The target is a PfkB family carbohydrate kinase from Holdemanella biformis.

Target sequence: MKVVTFGEIMLRLKTPENLRIMQSDGFEASYGGAEVNVAVSLAMYEDKCAFVSKVPNNPVGMSALSEVRHYGVNAEYMLRGGDRLGIYFFEKGSDIRSTNVVYDHAYSAFSQSDVEDYKWEDILEPGDIFYFSGVTPAASDSVCQSLKRALKVL

Starting binder: GDDDNDFTVVVIYYDEEEGKEVTAVFEVRKDDGRVTSVVESSKNETVVIDDDGDLFLVPSDDPDPDFESLKDLDKFSLTEFPPDVSVLIIV

In silico complex, binder last:
């Protein structure tokens, strides 16, 4: 039994301290996404996890893939293709200001996934847990259709 | 498998009326995507997976709604789920 998560991994660009984006000269880089964060968290507690996604075949995409592997998540179903990795900017809140997130992930490699890219019959096995959040079907029409394909092979 | 006629669908979402996160759990028949039992729900809701693989969370007063009553309900297809809804499926 494994946990399989399906979603987008993005480059997270956090401002230092509690600075606004417009106030900052630089960013702290990491990787994240709703479904990849779940997979990493479970793998840190020694659960068997796989993350299904797509990243560009460039240094940023390879860095994202390496980060997933570093945490012990099975990355064999992370595809390489498309043009860009999605980005989100993160402004940490304070006592009087809420946390703010600005997304920049239109036309990301994940959102441009082909319906046929993910071989769900090979990925999902009886007894597995399949997980996604509402952000995944909203990524694009083609991602939504691939998610529907996954639900049909159950 | 020998226990594979049904699978479990878990939907986790924020309930505005209760002001908290809630969990709904359904047993769903593989052949037609119809609920066979409501394991846990704090609301009159059900889930349907249609022939195209679309997943709907719909209001229902009947834990075993017929197909005709589902056609008349307001539905949330996959593309309409709020981003903070989580879905887990035990395959």
């Amino acid at each position: 039994m494994k946990v399989v998560t399906f979603g987008e991994i993005m480059l997270r660009l956090k401002t230092p301290e509690n600075l606004r984006i417009m106030q900052s000269d630089g960013f702290e880089a990491s990787y994240g996404g709703a479904e990849v964060n779940v997979a990493v968290s479970l793998a840190m507690y020694e659960d068997k996890c796989a993350f299904v996604s797509k990243v560009p075949n460039n240094p940023v995409g390879m860095s994202a893939l390496s980060e997933v592997r570093h945490y012990g998540v099975n990355a064999e179903y992370m595809l390489r293709g498309g043009d860009r990795l999605g980005i989100y900017f993160f402004e940490k809140g304070s006592d009087i200001r809420s946390t703010n997130v600005v997304y920049d992930h239109a036309y990301s490699a994940f959102s441009q996934s082909d319906v046929e890219d993910y071989k769900w019959e090979d990925i999902l096995e009886p007894g597995d847990i399949f997980y996604f959040s509402g952000v995944t079907p909203a990524a694009s029409d083609s991602v939504c259709q691939s998610l529907k394909r996954a639900l049909k092979v159950l | 498998g020998d226990d594979d006629n049904d699978f479990t669908v878990v939907v986790i979402y924020y309930d505005e009326e209760e002001g908290k996160e809630v969990t709904a759990v359904f047993e769903v028949r593989k052949d037609d995507g119809r609920v066979t039992s409501v394991v846990e729900s704090s609301k009159n809701e059900t889930v349907v997976i249609d022939d195209d693989g679309d997943l709907f969370l719909v209001p229902s007063d009947d834990p075993d709604p017929d197909f005709e009553s589902l056609k008349d309900l307001d539905k949330f297809s996959l593309t309409e789920f709020p981003p903070d809804v989580s879905v887990l499926i035990i395959v």

All structures and binding changes described here are computed predictions, not laboratory measurements.

Trial 1 makes the edits L78F and I89V in the binder and ranks worse than the start, which remains the running best. Loop residue L78 rests against the target's hydrophobic F132, P137 and L147, and phenylalanine also reaches target K148 and L151, while binder L55 loses its contact with L151. In strand 6, V89 keeps the backbone hydrogen bond to target F130 and the contact with L154. The ring may crowd its neighbours, or valine may fill its space less well.

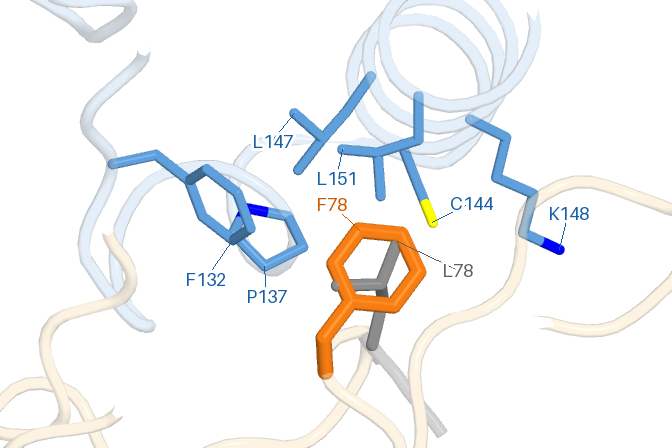
L78F is shown with target F132, P137, L147, K148 and L151, with the old side chain gray, the new one orange and target residues blue. Here and below, any dashes link polar atoms that lie close in one sampled model; a bond that most other predictions lack is treated as absent in the text.

Trial 2, S86H with V91I, gives a predicted gain, and both edits are kept. Both lie in strand 6. Histidine, like serine, touches and hydrogen-bonds to target Y131. I91 retains valine's backbone bonds to target G127 and D128 and its contacts with D128 and L154, and adds L124. That extra hydrophobic reach is a plausible cause, though neither edit is tested alone.

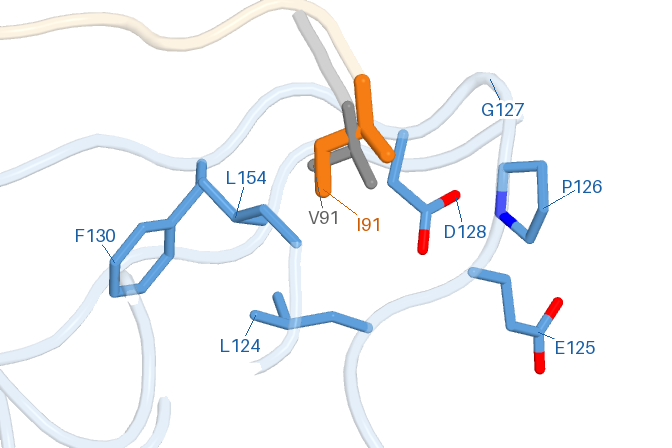
V91I is shown among target L124, G127, D128 and L154.

Trial 3 pairs G53E with V85I and ranks far worse, so both are dropped. In strand 5, G53 only grazes the target helix, whereas glutamate lies against its K148 and K152. Loop position 85 keeps its backbone bond to target G134, but binder L78 loses target P137. Although the charges look complementary, there may be little room for a side chain at 53.

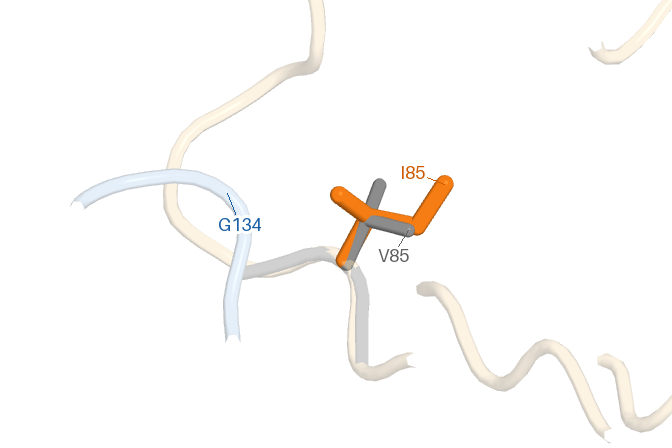
V85I is shown beside target G134.

Trial 4, F7I with I89F, is predicted to impair binding and is set aside. Position 7, in strand 1, touches target L154 either way. F89 keeps its contacts with target F130 and L154 and adds F132 and L151. Added contacts need not mean a better fit, and the ring may be too bulky here.

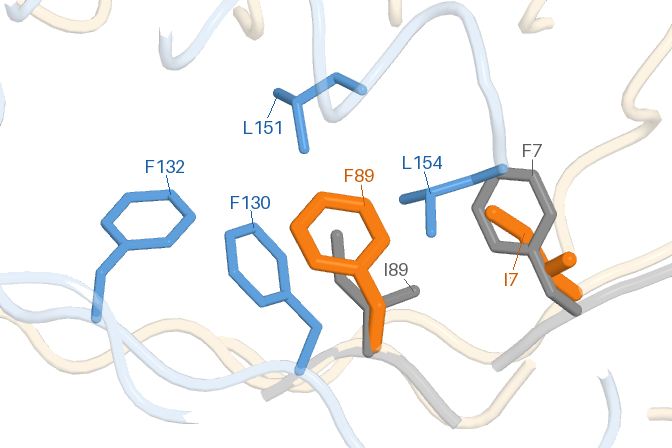
I89F and F7I are shown with target F130, F132, L151 and L154.

Trial 5 introduces K30P and T79S, ranks better and becomes the running best. Both loop positions ease away from the target: K30 lay against target L154 and T79 against target C144, and their replacements only brush these residues. The contacts do not explain the gain, though proline might stiffen its loop usefully.

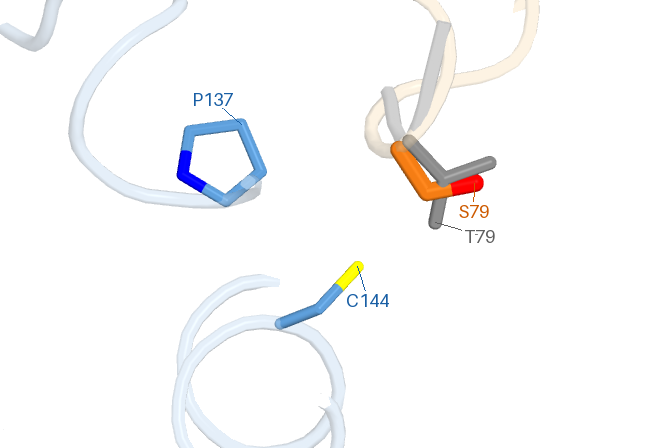
T79S is shown near target P137 and C144.

Trial 6 combines G53F and I91E, for a large predicted loss, and neither is kept. The binder can no longer be placed reliably on the target. Glutamate would bring charge to where I91 meets target L124 and L154, and phenylalanine would add bulk beside the target helix. Either could be responsible.

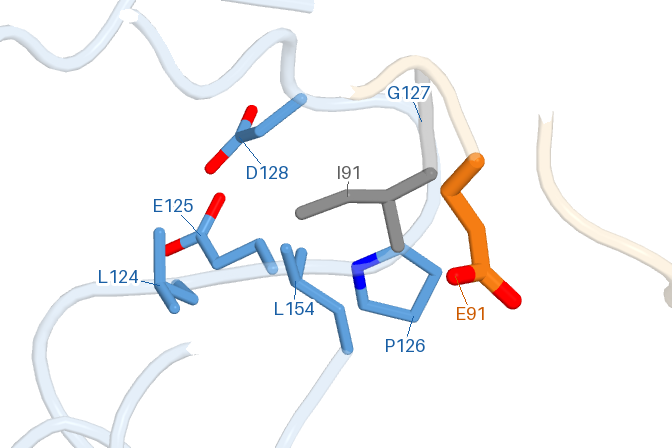
I91E is shown with target L124, G127, D128 and L154.

With I49H and I89N in trial 7, predicted binding is greatly reduced, and the running best stands. No dependable binding arrangement emerges. I89 had nestled against target F130 and L154, nonpolar surroundings that probably suit asparagine poorly. I49, in strand 4, had no lasting target contact, but replacing it could disturb the binder's own fold.

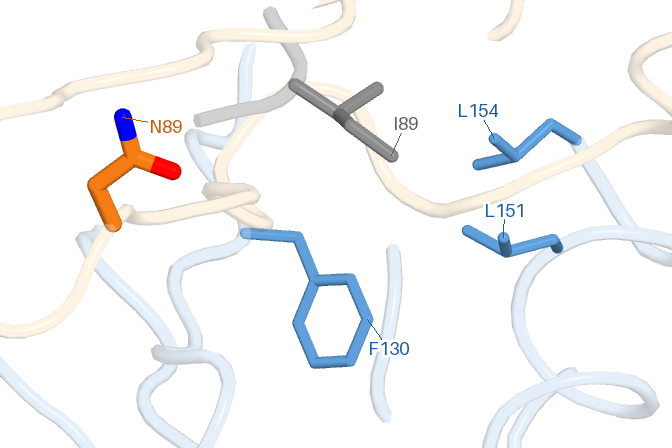
I89N, laid onto the earlier design's pose, is shown with target F130, L151 and L154.

Trial 8 makes G53E, L55G and F81L, ranks far worse and is discarded. The binder shifts on the target. Strand 5 positions 53 and 55 lose their faint helix contacts, binder D54 loses its salt bridge to target K148, and binder F7 leaves target L154. Closer contact of loop residue L81 with target G134, and of L78 with target C144 and K148, evidently does not compensate. Glycine favors strands poorly, so strand 5 may be destabilized.

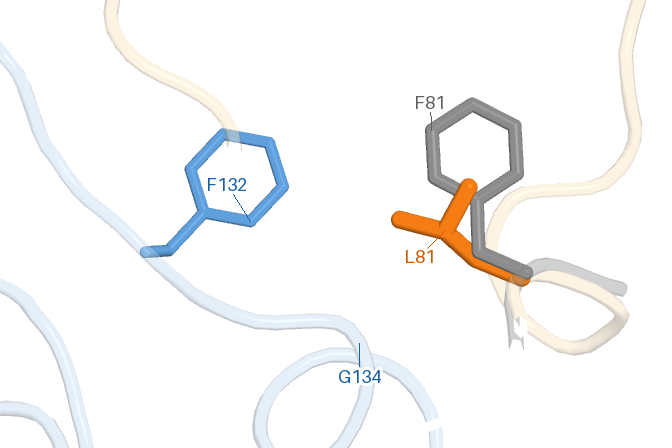
F81L is shown beside target F132 and G134.

Trial 9, I49P with D54F, brings a large predicted loss and is not kept. The prediction settles on no trustworthy placement. Phenylalanine cannot replace the aspartate's salt bridge to target K148, and proline, lacking a backbone NH, may disrupt strand 4. These effects cannot be separated.

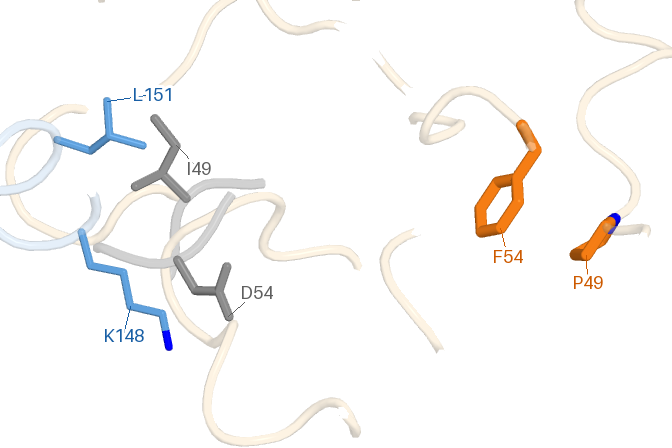
D54F and I49P, laid onto the earlier design's pose, are shown with target K148 and L151.

Trial 10 tries G53A, P83L and L88V, which are predicted to impair binding severely and are dropped. Alanine meets target K148 and K152, which glycine only skimmed, and loop position 83 now leans on target V135. In strand 6, valine scarcely reaches target I129 and Y131, which leucine covered. Crowding at 53 and thinner packing at 88 are both plausible causes.

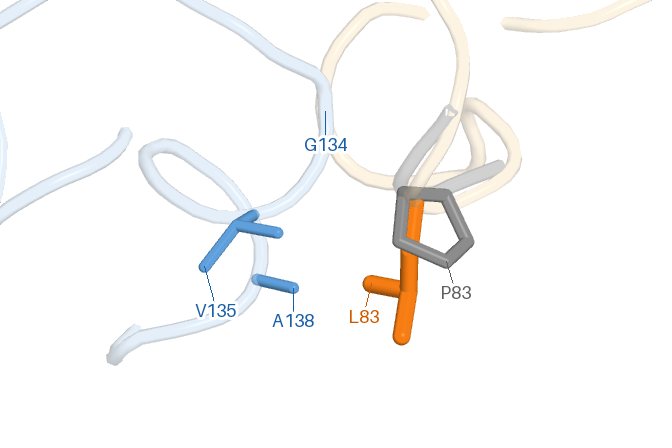
P83L is shown with target G134, V135 and A138.

In trial 11, with F7V, V85M and H86S, predicted binding is improved, and all three edits are carried forward. V7 still touches target L154, M85 keeps the backbone bond to target G134, and the restored serine hydrogen-bonds to target Y131 as histidine did. These unchanged contacts leave the gain unexplained.

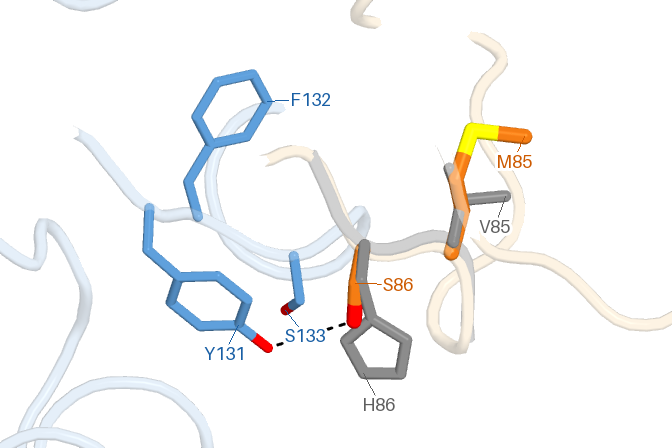
H86S and V85M are shown with target Y131, F132 and S133.

Trial 12, D31K with G33D, ranks far worse, leaving the running best in place. Neither position had a stable target contact. Loop residue K31 now hydrogen-bonds to the backbone of target L154, while D33 in strand 3 stays out of contact. Binder L55 gains target L151, but L78 loses target P137. The altered charges or the lost glycine may change how the binder sits.

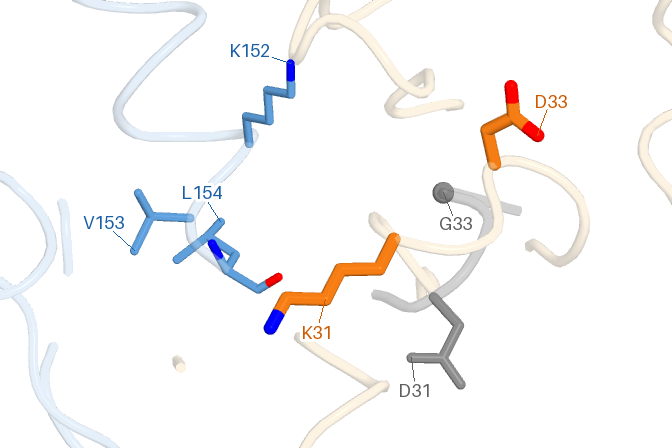
D31K and G33D are shown near target K152, V153 and L154.

Trial 13 makes K20R and S86T, and predicted binding is essentially unchanged, so neither is adopted. Position 20, in strand 2, has no persistent target contact either way. Threonine gives up the hydrogen bond to target Y131 but still touches it and also meets S133, perhaps an even trade.

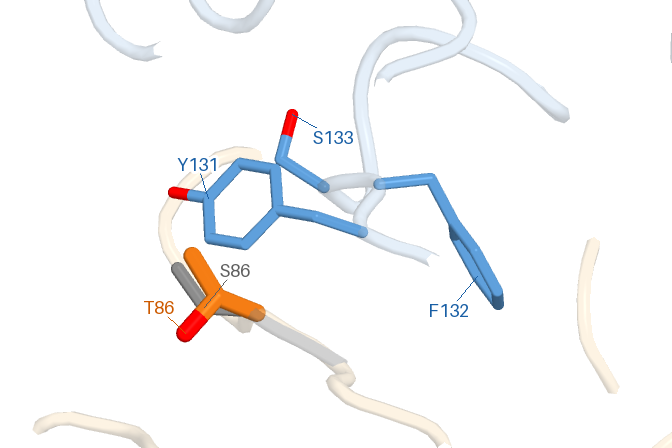
S86T is shown with target Y131, F132 and S133.

Trial 14, L78I with L88V, is a predicted loss and is dropped. Isoleucine keeps target L147 but exchanges F132 and P137 for C144 and K148. V88 keeps target Y131 and loses I129. Both replacements branch nearer the backbone than leucine, which may cost useful reach.

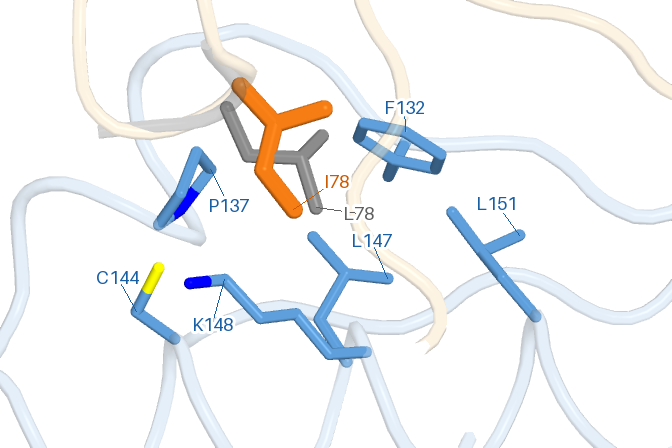
L78I is shown among target F132, P137, C144, L147 and K148.

Trial 15 combines V38A and S86H, ranks far worse and is not retained. Histidine preserves serine's interactions with target Y131, and position 38, in strand 3, stays clear of the target, so the contacts offer no explanation. Since H86 was part of an earlier running best, suspicion leans toward V38A weakening the binder's fold.

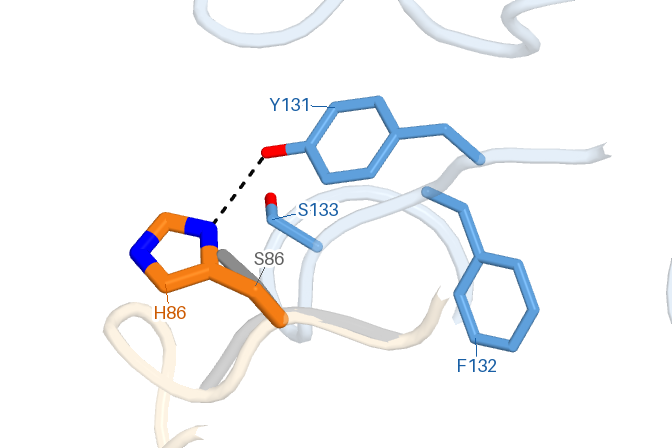
S86H is shown with target Y131, F132 and S133.

Trial 16 makes D54L, L78M and P82K, with a large predicted loss, and the running best is unchanged. Leucine at 54 still touches target K148 but cannot form the salt bridge. M78 keeps target P137 and L147 while trading F132 for C144, and loop position 82 only grazes target G134 either way. The lost charge pair and the altered hydrophobic fit are both likely contributors.

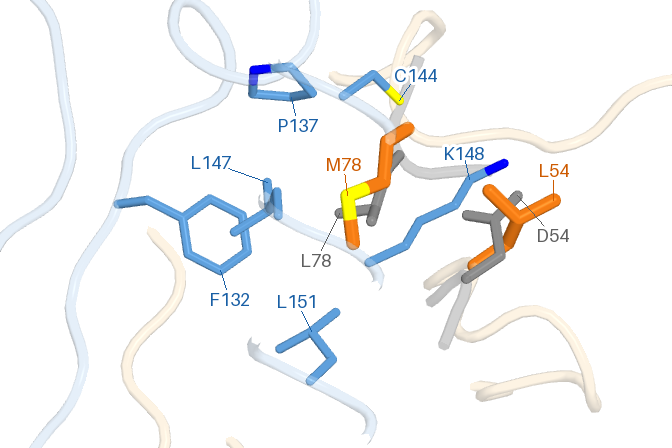
L78M and D54L are shown with target F132, P137, C144, L147 and K148.

The best design overall comes from trial 11. It ranks far better than the start, and its interface is predicted with confidence. It carries F7V, K30P, T79S, V85M and V91I, with position 86 back at serine.

Final binder: GDDDNDVTVVVIYYDEEEGKEVTAVFEVRPDDGRVTSVVESSKNETVVIDDDGDLFLVPSDDPDPDFESLKDLDKFSLSEFPPDMSVLIII

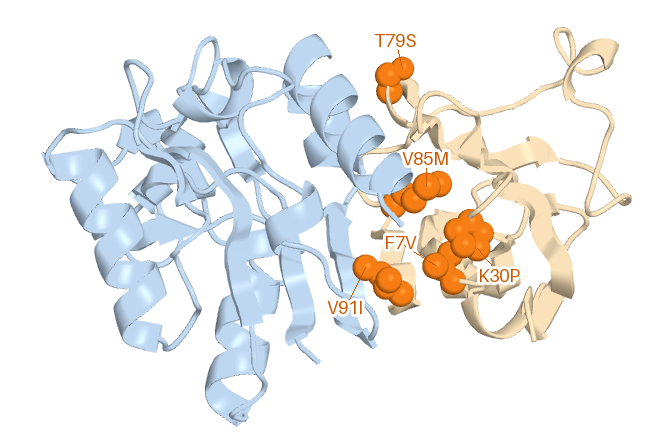
The final complex is shown with the target pale blue, the binder pale orange and the side chains that differ from the start as orange spheres.

The predictions favor a binder that pairs with the target's strand, with binder positions 85, 87, 89 and 91 making backbone hydrogen bonds along target G127 to G134. Side chains along this stretch are best mostly aliphatic: V87 against target F132, L88 across I129 and Y131, I89 against L154, and I91 reaching L124. A small polar residue at 86 suits target Y131.

Beyond the strand, they favor leucine at 78 against target F132, P137 and L147, aspartate at 54 opposite target K148, and a hydrophobic residue at 7, where valine suffices, beside target L154.

Because edits always came in groups, the cautions are inferences. The predictions argue against any of the side chains tried at G53, polar or charged residues at 89 and 91, resizing I89, shortening L88, and replacing L78 or D54. Changes to V38 and I49 also look risky, perhaps because they support the fold that holds the interface in place.